Client: One arginine stands out at this site, the only positive charge on a patch of helices and strands. The target is a glyoxalase-like domain-containing protein from an unclassified Lysobacter, and the binder is a nanobody, numbered sequentially.

Target: MTQLSAAAVMFVDNVDRISAFYRGVAAMTVVHADDEHVVLEAAGFQLIVHAIRYSDAGETTTYPLREDGCIKLCLPVSDIDTARSVAVGLGGELWPPEREWQARGVRVCDGRDPEGNVFQLRQSVS

Starting nanobody: QVQLVETGGGLVQPGGSLRLSCTASGFNIGTDVGTWYRQAPGKQRELVAVITPDGNYSNYTDSVRGRFTISRDNTKNMVYLQMNSLKPEDTAVYYCNVNLRISWGQGTQVTVSS

In silico complex, binder last:
């Protein structure tokens, strides 16, 4: 990538597991990886999966509750049905099909990643 | 020594098939997501396919869906890419990756020309 893309930083306990999840579920390309973070890219957007940095009391093997998340990651995918199967295999899940909805040619399904973060997938219906 | 080696590339006519192999040595791939990437001249490396550690689920970029199949054999420490119905736009160097902390291999050249 030779120009800046819009991006979000997601702080997670397990960078490898979370980046593998979004790489598999949303077919994102890795553009950078080190011990502290992985940069994923799709559709001109970068998701930066970054290790959590806490004081001694806050750095544990437990996952923090993200109860009041004010931003929901929304990613385009080619096939929500494929993504649903991959999500199970990577430790997350998509909501069941009866909770999907559609508007203006876009099929939408929410889900959770392996650390409980809620995200959304969007598929063009054509 | 931790290493990834891609093999199986070559020159093929449009509509043809190739099977790529990725051999990992120095570590066990059984816990890692397997991936194939490709890079055409003058373009950035792009994801082609991904497979879950147990081999049961896979996903693909749109341009290869239905034509390419990723698979793995954890007992042989290998990941594969079966490429069918090849097109000129599939021409690229193909790389595998099974752990993001491992250096990329040299890749294997696939050339599809009439």

How do they meet?

Consultant: All structures and outcomes here come from computational assessment of the interface, not from experiment. That arginine is the target's Arg23. The nanobody's CDR2 lies against the target's helices, framework residues Tyr37 and Leu47 hydrogen-bond to a target strand, and CDR3 reaches a hydrophobic patch and nearby aspartates.

Client: The first round changes the nanobody by Thr52→Arg/Leu100→Arg. What happens?

Consultant: Predicted binding is much weaker, and no reliable pose emerges. In the parent sequence, CDR2's Thr52 rests on the target's Gly89 and Leu90, while CDR3's Leu100 lies against its Arg23, Val30, Ala33 and Val38. Arginine probably suits neither largely nonpolar spot, though the two effects cannot be separated.

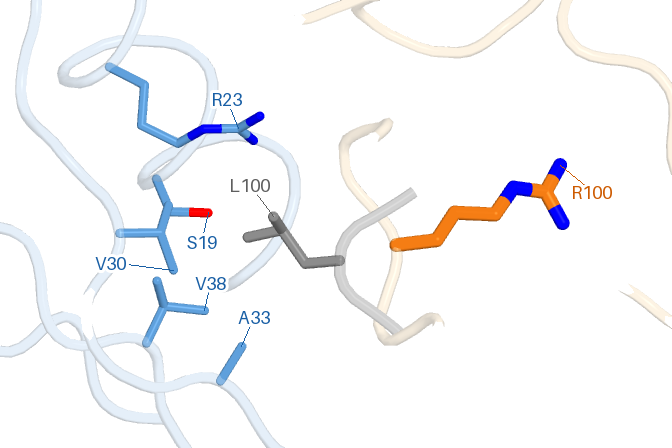
Leu100→Arg overlaid on the parent's pose near target Arg23, Val30, Ala33 and Val38, with the old side chain gray, the new one orange and target residues blue. In every panel, a dashed line is a polar contact in that particular model; some don't hold up in repeat predictions, and the text doesn't count them.

Client: What about Tyr57→Pro in CDR2?

Consultant: Predicted affinity decreases sharply, leaving no dependable placement. Tyr57 covers the target's helical Ser85, Val86 and Gly89. Proline restricts the backbone and lacks an amide hydrogen, so it may distort this part of CDR2.

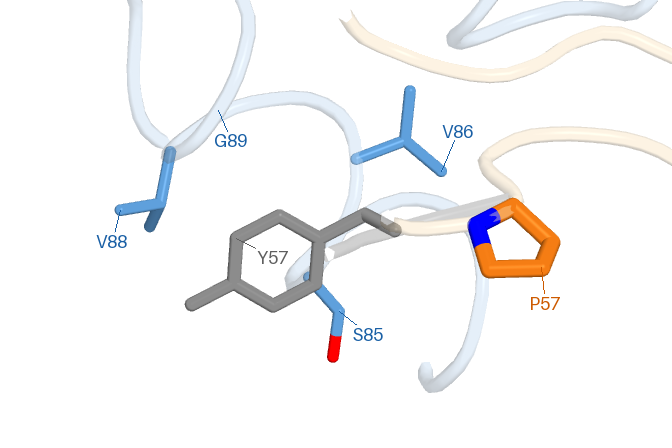
Tyr57→Pro overlaid on the parent's pose beside target Ser85, Val86 and Gly89.

Client: And Val50→Gly/Tyr57→Phe, both in CDR2?

Consultant: This is a far poorer predicted binder, with an uncertain pose. Val50 normally sits against the target's Gly24, whose lack of a side chain allows a close approach. A glycine facing it could leave a gap. Phenylalanine removes only a hydroxyl, so I suspect position 50, but neither change is isolated.

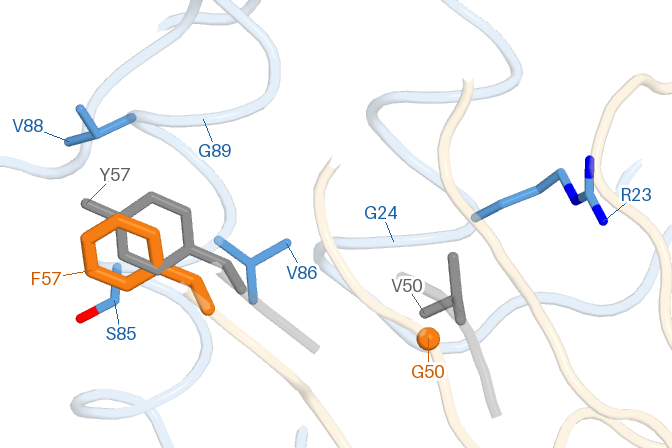
Val50→Gly/Tyr57→Phe with target Arg23, Gly24, Ser85, Val86 and Gly89.

Client: How does Thr35→Asp in CDR1 fare?

Consultant: Predicted binding is stronger. Threonine only grazes the target's Arg23, whereas aspartate sits against it and forms a salt bridge, the likely source of the gain. The binder's Val33 also reaches Arg23 now, and its Leu47 meets the target's Met28. Asp35 joins the parent sequence.

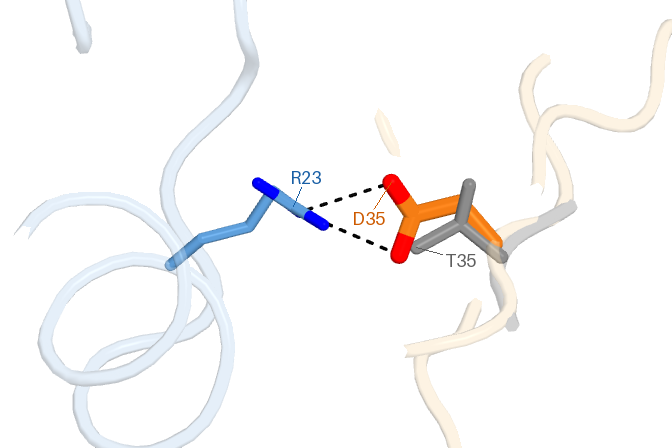
Thr35→Asp beside target Arg23.

Client: What follows from Thr52→Asp/Asn59→His in CDR2?

Consultant: The pair is predicted to destabilize the complex severely, and no pose is trustworthy. Asn59 hydrogen-bonds to the backbone of the target's Gly24 and Val25 and touches its Thr82. Histidine may not reproduce that geometry, while aspartate would put a charge against the target's nonpolar Gly89 and Leu90. Either could be responsible.

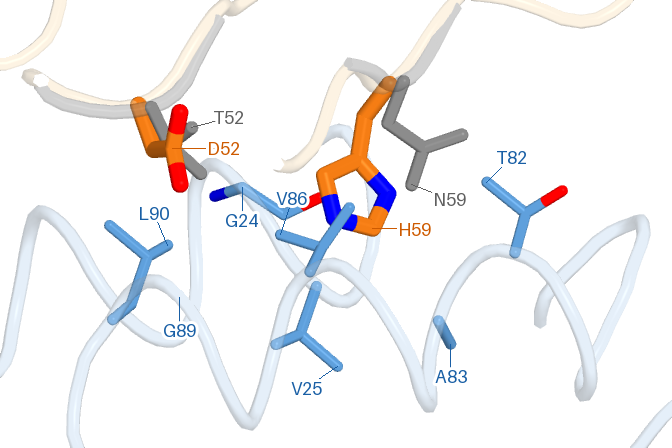
Thr52→Asp/Asn59→His overlaid on the parent's pose near target Gly24, Val25, Thr82, Gly89 and Leu90.

Client: Suppose the binder takes Asp35→Thr/Tyr57→Ala.

Consultant: Predicted affinity decreases. The salt bridge to the target's Arg23 disappears, as does Val33's contact with it. Ala57 still touches the target's Ser85 and Val86 but misses Gly89, and the binder's Thr52 picks up Val86. Undoing the charge pair probably explains the drop, though alanine may contribute.

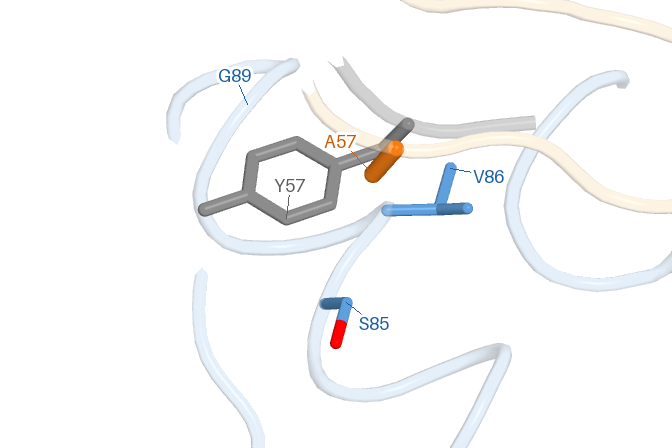
Tyr57→Ala beside target Ser85, Val86 and Gly89.

Client: What does Leu100→Asn do by itself?

Consultant: It makes predicted binding far weaker, with no convincing pose. Leucine covers the target's Val30, Ala33 and Val38. Asparagine is similar in size but polar, which suggests that this patch needs a hydrophobic partner.

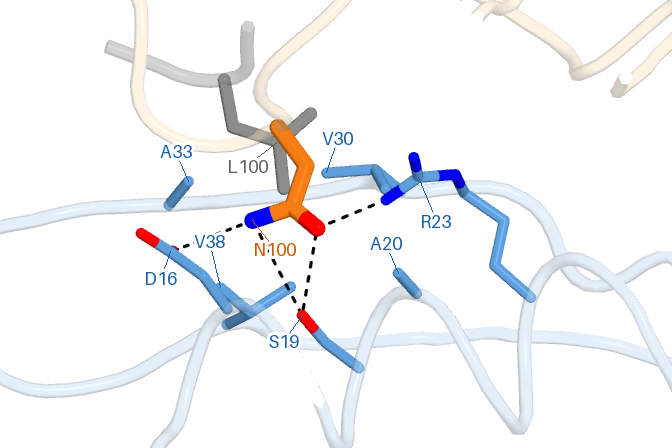
Leu100→Asn with target Arg23, Val30, Ala33 and Val38.

Client: And Asp35→Gln/Arg101→Lys, in CDR1 and CDR3?

Consultant: The result is a poorer predicted binder, and it docks differently. Gln35 loses the target's Arg23 and just brushes its Val86. Arg101 forms salt bridges with the target's Asp16 and Asp35, but Lys101 lies against the target's Ala27 instead. Lysine keeps the charge without arginine's broad hydrogen-bonding head, yet with both charge pairings gone, I cannot apportion the loss.

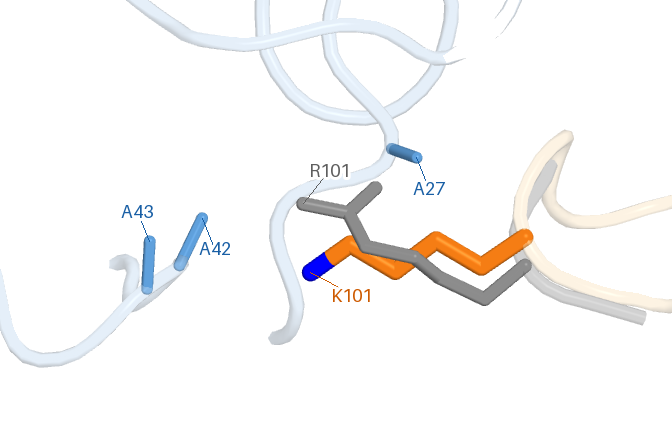
Arg101→Lys near target Ala27, Ala42 and Ala43, with the old binder overlaid on the new pose.

Client: How about Tyr57→Ser?

Consultant: Predicted affinity is essentially unchanged. Serine gives up the target's Gly89, keeps Ser85 and Val86, and adds a hydrogen bond to the backbone of Ser85. The aromatic ring appears dispensable. The parent sequence keeps tyrosine.

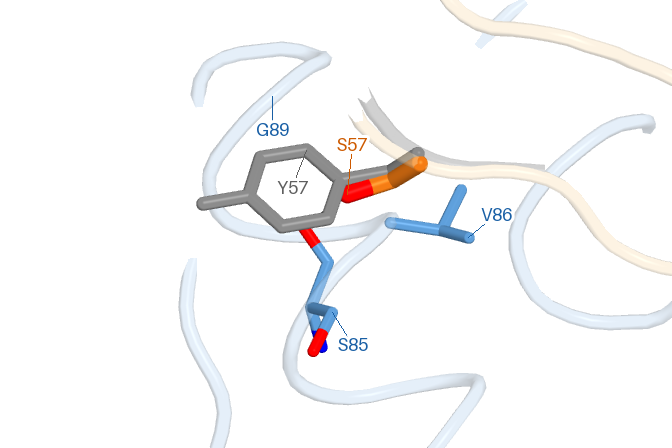
Tyr57→Ser beside target Ser85, Val86 and Gly89.

Client: And Thr52→Ile/Tyr57→Ser together?

Consultant: They are predicted to stabilize the complex. Ile52 meets the same target residues as threonine, Gly89 and Leu90, while Ser57 touches Ser85 and Val86. Since serine alone makes little difference, the gain points to isoleucine, at least alongside Ser57. Replacing a hydroxyl with hydrocarbon plausibly suits Leu90. Both changes enter the parent sequence.

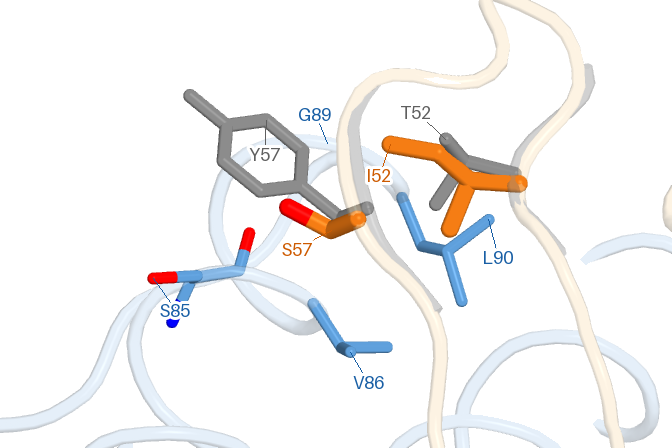
Thr52→Ile/Tyr57→Ser with target Ser85, Val86, Gly89 and Leu90.

Client: What comes of Asn99→Asp/Leu100→Asn in CDR3?

Consultant: Predicted binding is much weaker. Position 99 goes from no stable contact to a faint one with the target's Arg23. Asn100 hydrogen-bonds to the target's Asp16, Ser19 and Arg23 and still touches Val38, but abandons Val30 and Ala33. Those polar bonds seemingly cannot repay the lost hydrophobic cover, though Asp99's share is unknown.

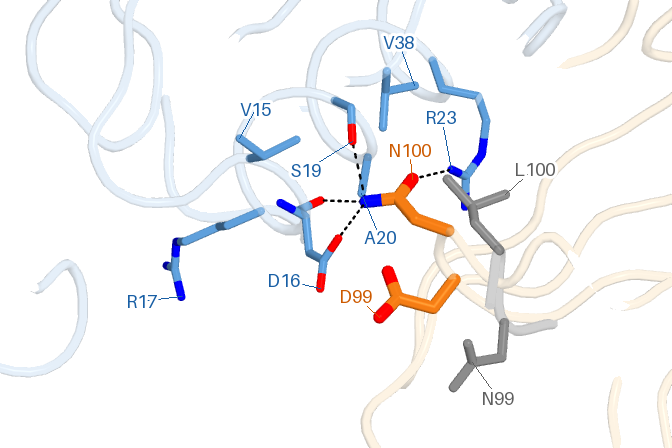
Asn99→Asp/Leu100→Asn near target Asp16, Ser19, Arg23 and Val38.

Client: Does Asn59→Ser make a difference?

Consultant: Predicted affinity decreases steeply, and the binder finds no well-defined position. Serine can hydrogen-bond too, but it is probably too short to replace asparagine's links to the target's backbone at Gly24 and Val25.

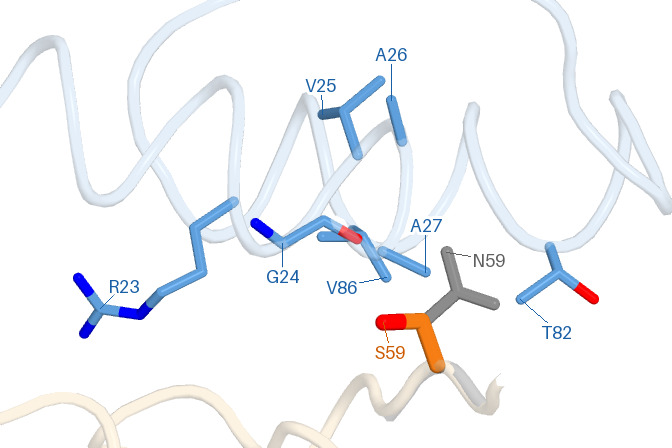
Asn59→Ser overlaid on the parent's pose near target Gly24, Val25 and Thr82.

Client: What about Asp35→Trp/Ser57→Gln on the binder?

Consultant: That gives a much poorer predicted binder. Trp35 spreads over the target's Ala20, Arg23 and Gly24 without a salt bridge, and Gln57 hydrogen-bonds to its Ser85. Other contacts appear, but the binder's Tyr37 loses the target's Thr29, and Leu47 loses both Met28 and its backbone hydrogen bond to Thr29. The bulky ring may lever the framework off that strand, although glutamine's role is unresolved.

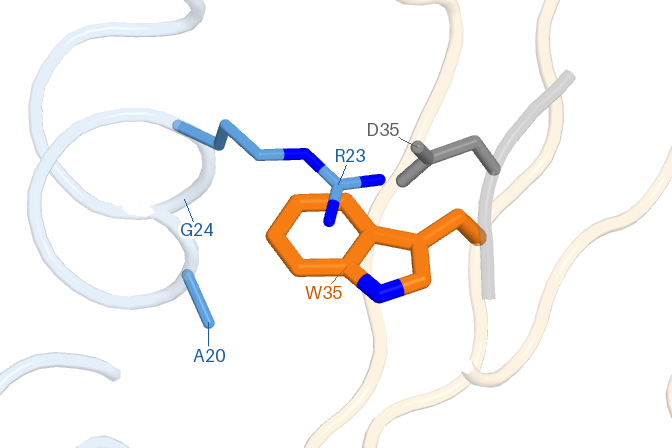
Asp35→Trp beside target Ala20, Arg23 and Gly24.

Client: And Ile102→Arg in CDR3?

Consultant: Predicted binding stays about the same. Neither side chain makes a lasting contact with the target, although the binder's Leu100 now touches the target's Arg23. The added charge apparently finds no partner, and the parent sequence keeps isoleucine.

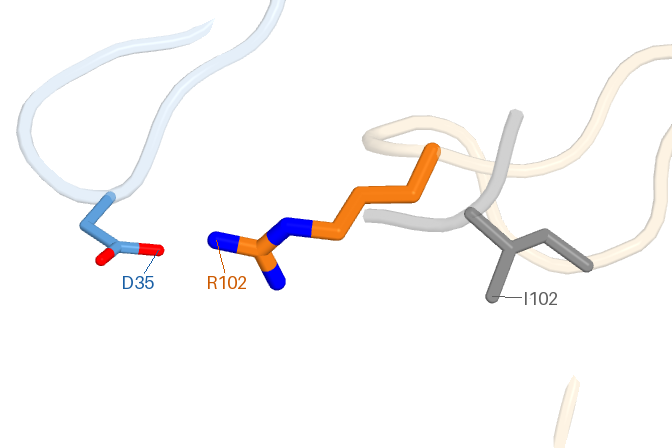
Ile102→Arg near target Asp35.

Client: How does Ile29→Leu/Leu100→Asn turn out?

Consultant: It is predicted to destabilize the complex greatly. CDR1 position 29 stays off the interface with either residue. Asn100 again trades the target's Val30 and Ala33 for hydrogen bonds to Asp16, Ser19 and Arg23, and the binder's Arg101 loses its salt bridge with Asp16. Position 100 is the likelier cause.

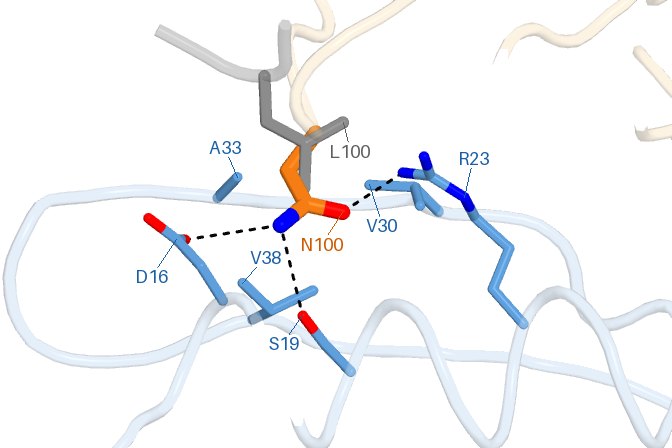
Leu100→Asn among target Asp16, Ser19, Arg23, Val30, Ala33 and Val38.

Client: And Asn28→Thr/Leu100→Asn?

Consultant: Predicted affinity decreases by a wide margin. CDR1 position 28 has no persistent target contact before or after. Asn100 bonds to the target's Ser19 and Arg23, retaining only Val38 of the hydrophobic patch, which again seems the main cost.

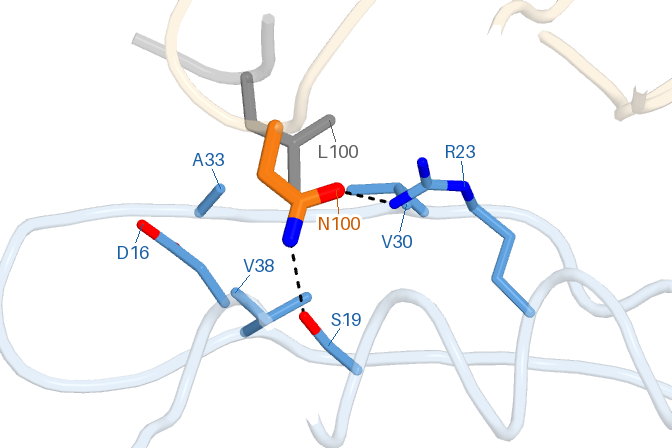
Leu100→Asn with target Ser19, Arg23, Val30, Ala33 and Val38.

Client: What about Leu100→Asn alone, in the current parent sequence?

Consultant: Predicted binding is far weaker here too. Asparagine hydrogen-bonds to the target's Ser19 and Arg23 but leaves the hydrophobic patch entirely, and the binder's Arg101 loses its salt bridge to the target's Asp35. This change is therefore enough for a large loss without help from positions 28, 29 or 99.

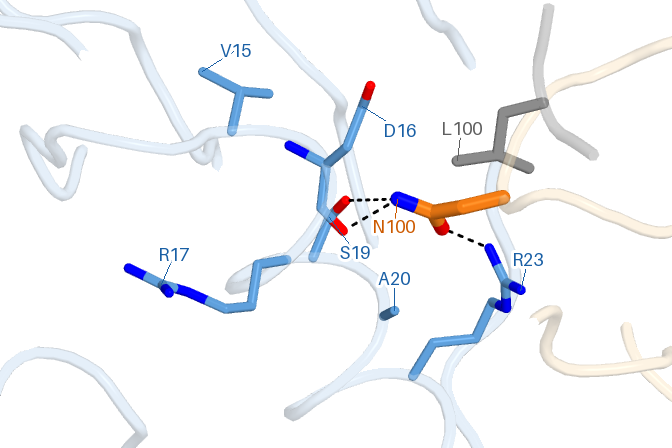
Leu100→Asn near target Asp16, Ser19 and Arg23, with the old binder overlaid on the new pose.

Client: And Asn59→Trp?

Consultant: The variant is a far poorer predicted binder, with no credible pose. Tryptophan probably crowds the space by the target's Thr82 and cannot copy the amide's bonds to Gly24 and Val25. With serine also faring badly, the position seems to need asparagine's particular reach and bonding pattern.

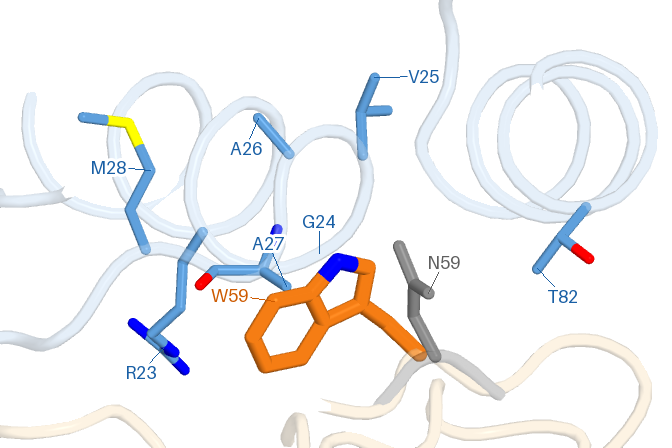
Asn59→Trp overlaid on the parent's pose near target Gly24, Val25 and Thr82.

Client: Which design comes out best overall?

Consultant: The one carrying Thr35→Asp/Thr52→Ile/Tyr57→Ser. Its predicted binding is much stronger than the starting nanobody's, although the modelled interface is only moderately certain.

Final nanobody: QVQLVETGGGLVQPGGSLRLSCTASGFNIGTDVGDWYRQAPGKQRELVAVIIPDGNSSNYTDSVRGRFTISRDNTKNMVYLQMNSLKPEDTAVYYCNVNLRISWGQGTQVTVSS

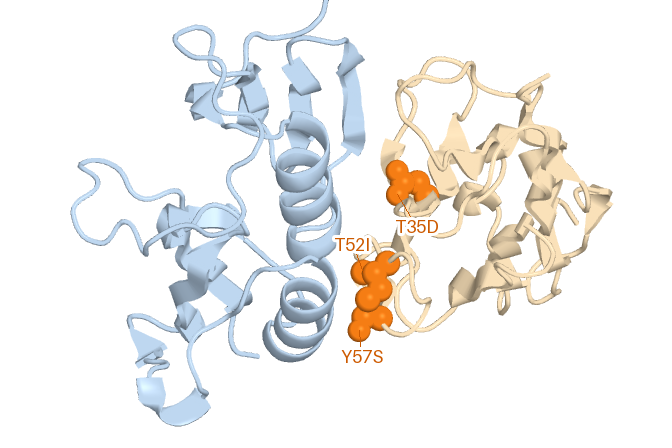
The whole final complex, with the target pale blue, the binder pale orange and side chains that differ from the start as orange spheres.

Client: So what does this target want from a binder?

Consultant: The predictions favor aspartate at binder position 35, facing the target's Arg23, and hydrophobic side chains on the nonpolar patches: Leu100 over the target's Val30, Ala33 and Val38, and Ile52 against its Gly89 and Leu90. They also favor keeping Asn59, which bonds to the target's backbone at Gly24 and Val25.

Val50 against the target's Gly24 and Arg101 between its Asp16 and Asp35 look worth retaining, though neither is changed alone. The framework's Tyr37 and Leu47, which hold the target's strand at Thr29 and Val30, and Asp62, which bonds to its Ser78, also carry the interface but go untested. Position 57 accepts tyrosine or serine, and position 102 tolerates arginine.

The predictions argue against proline at 57, serine or tryptophan at 59, and asparagine at 100, even when it makes new hydrogen bonds. On the evidence of paired changes only, they also discourage a charge at 52 or 100 and a neutral or bulky residue at 35.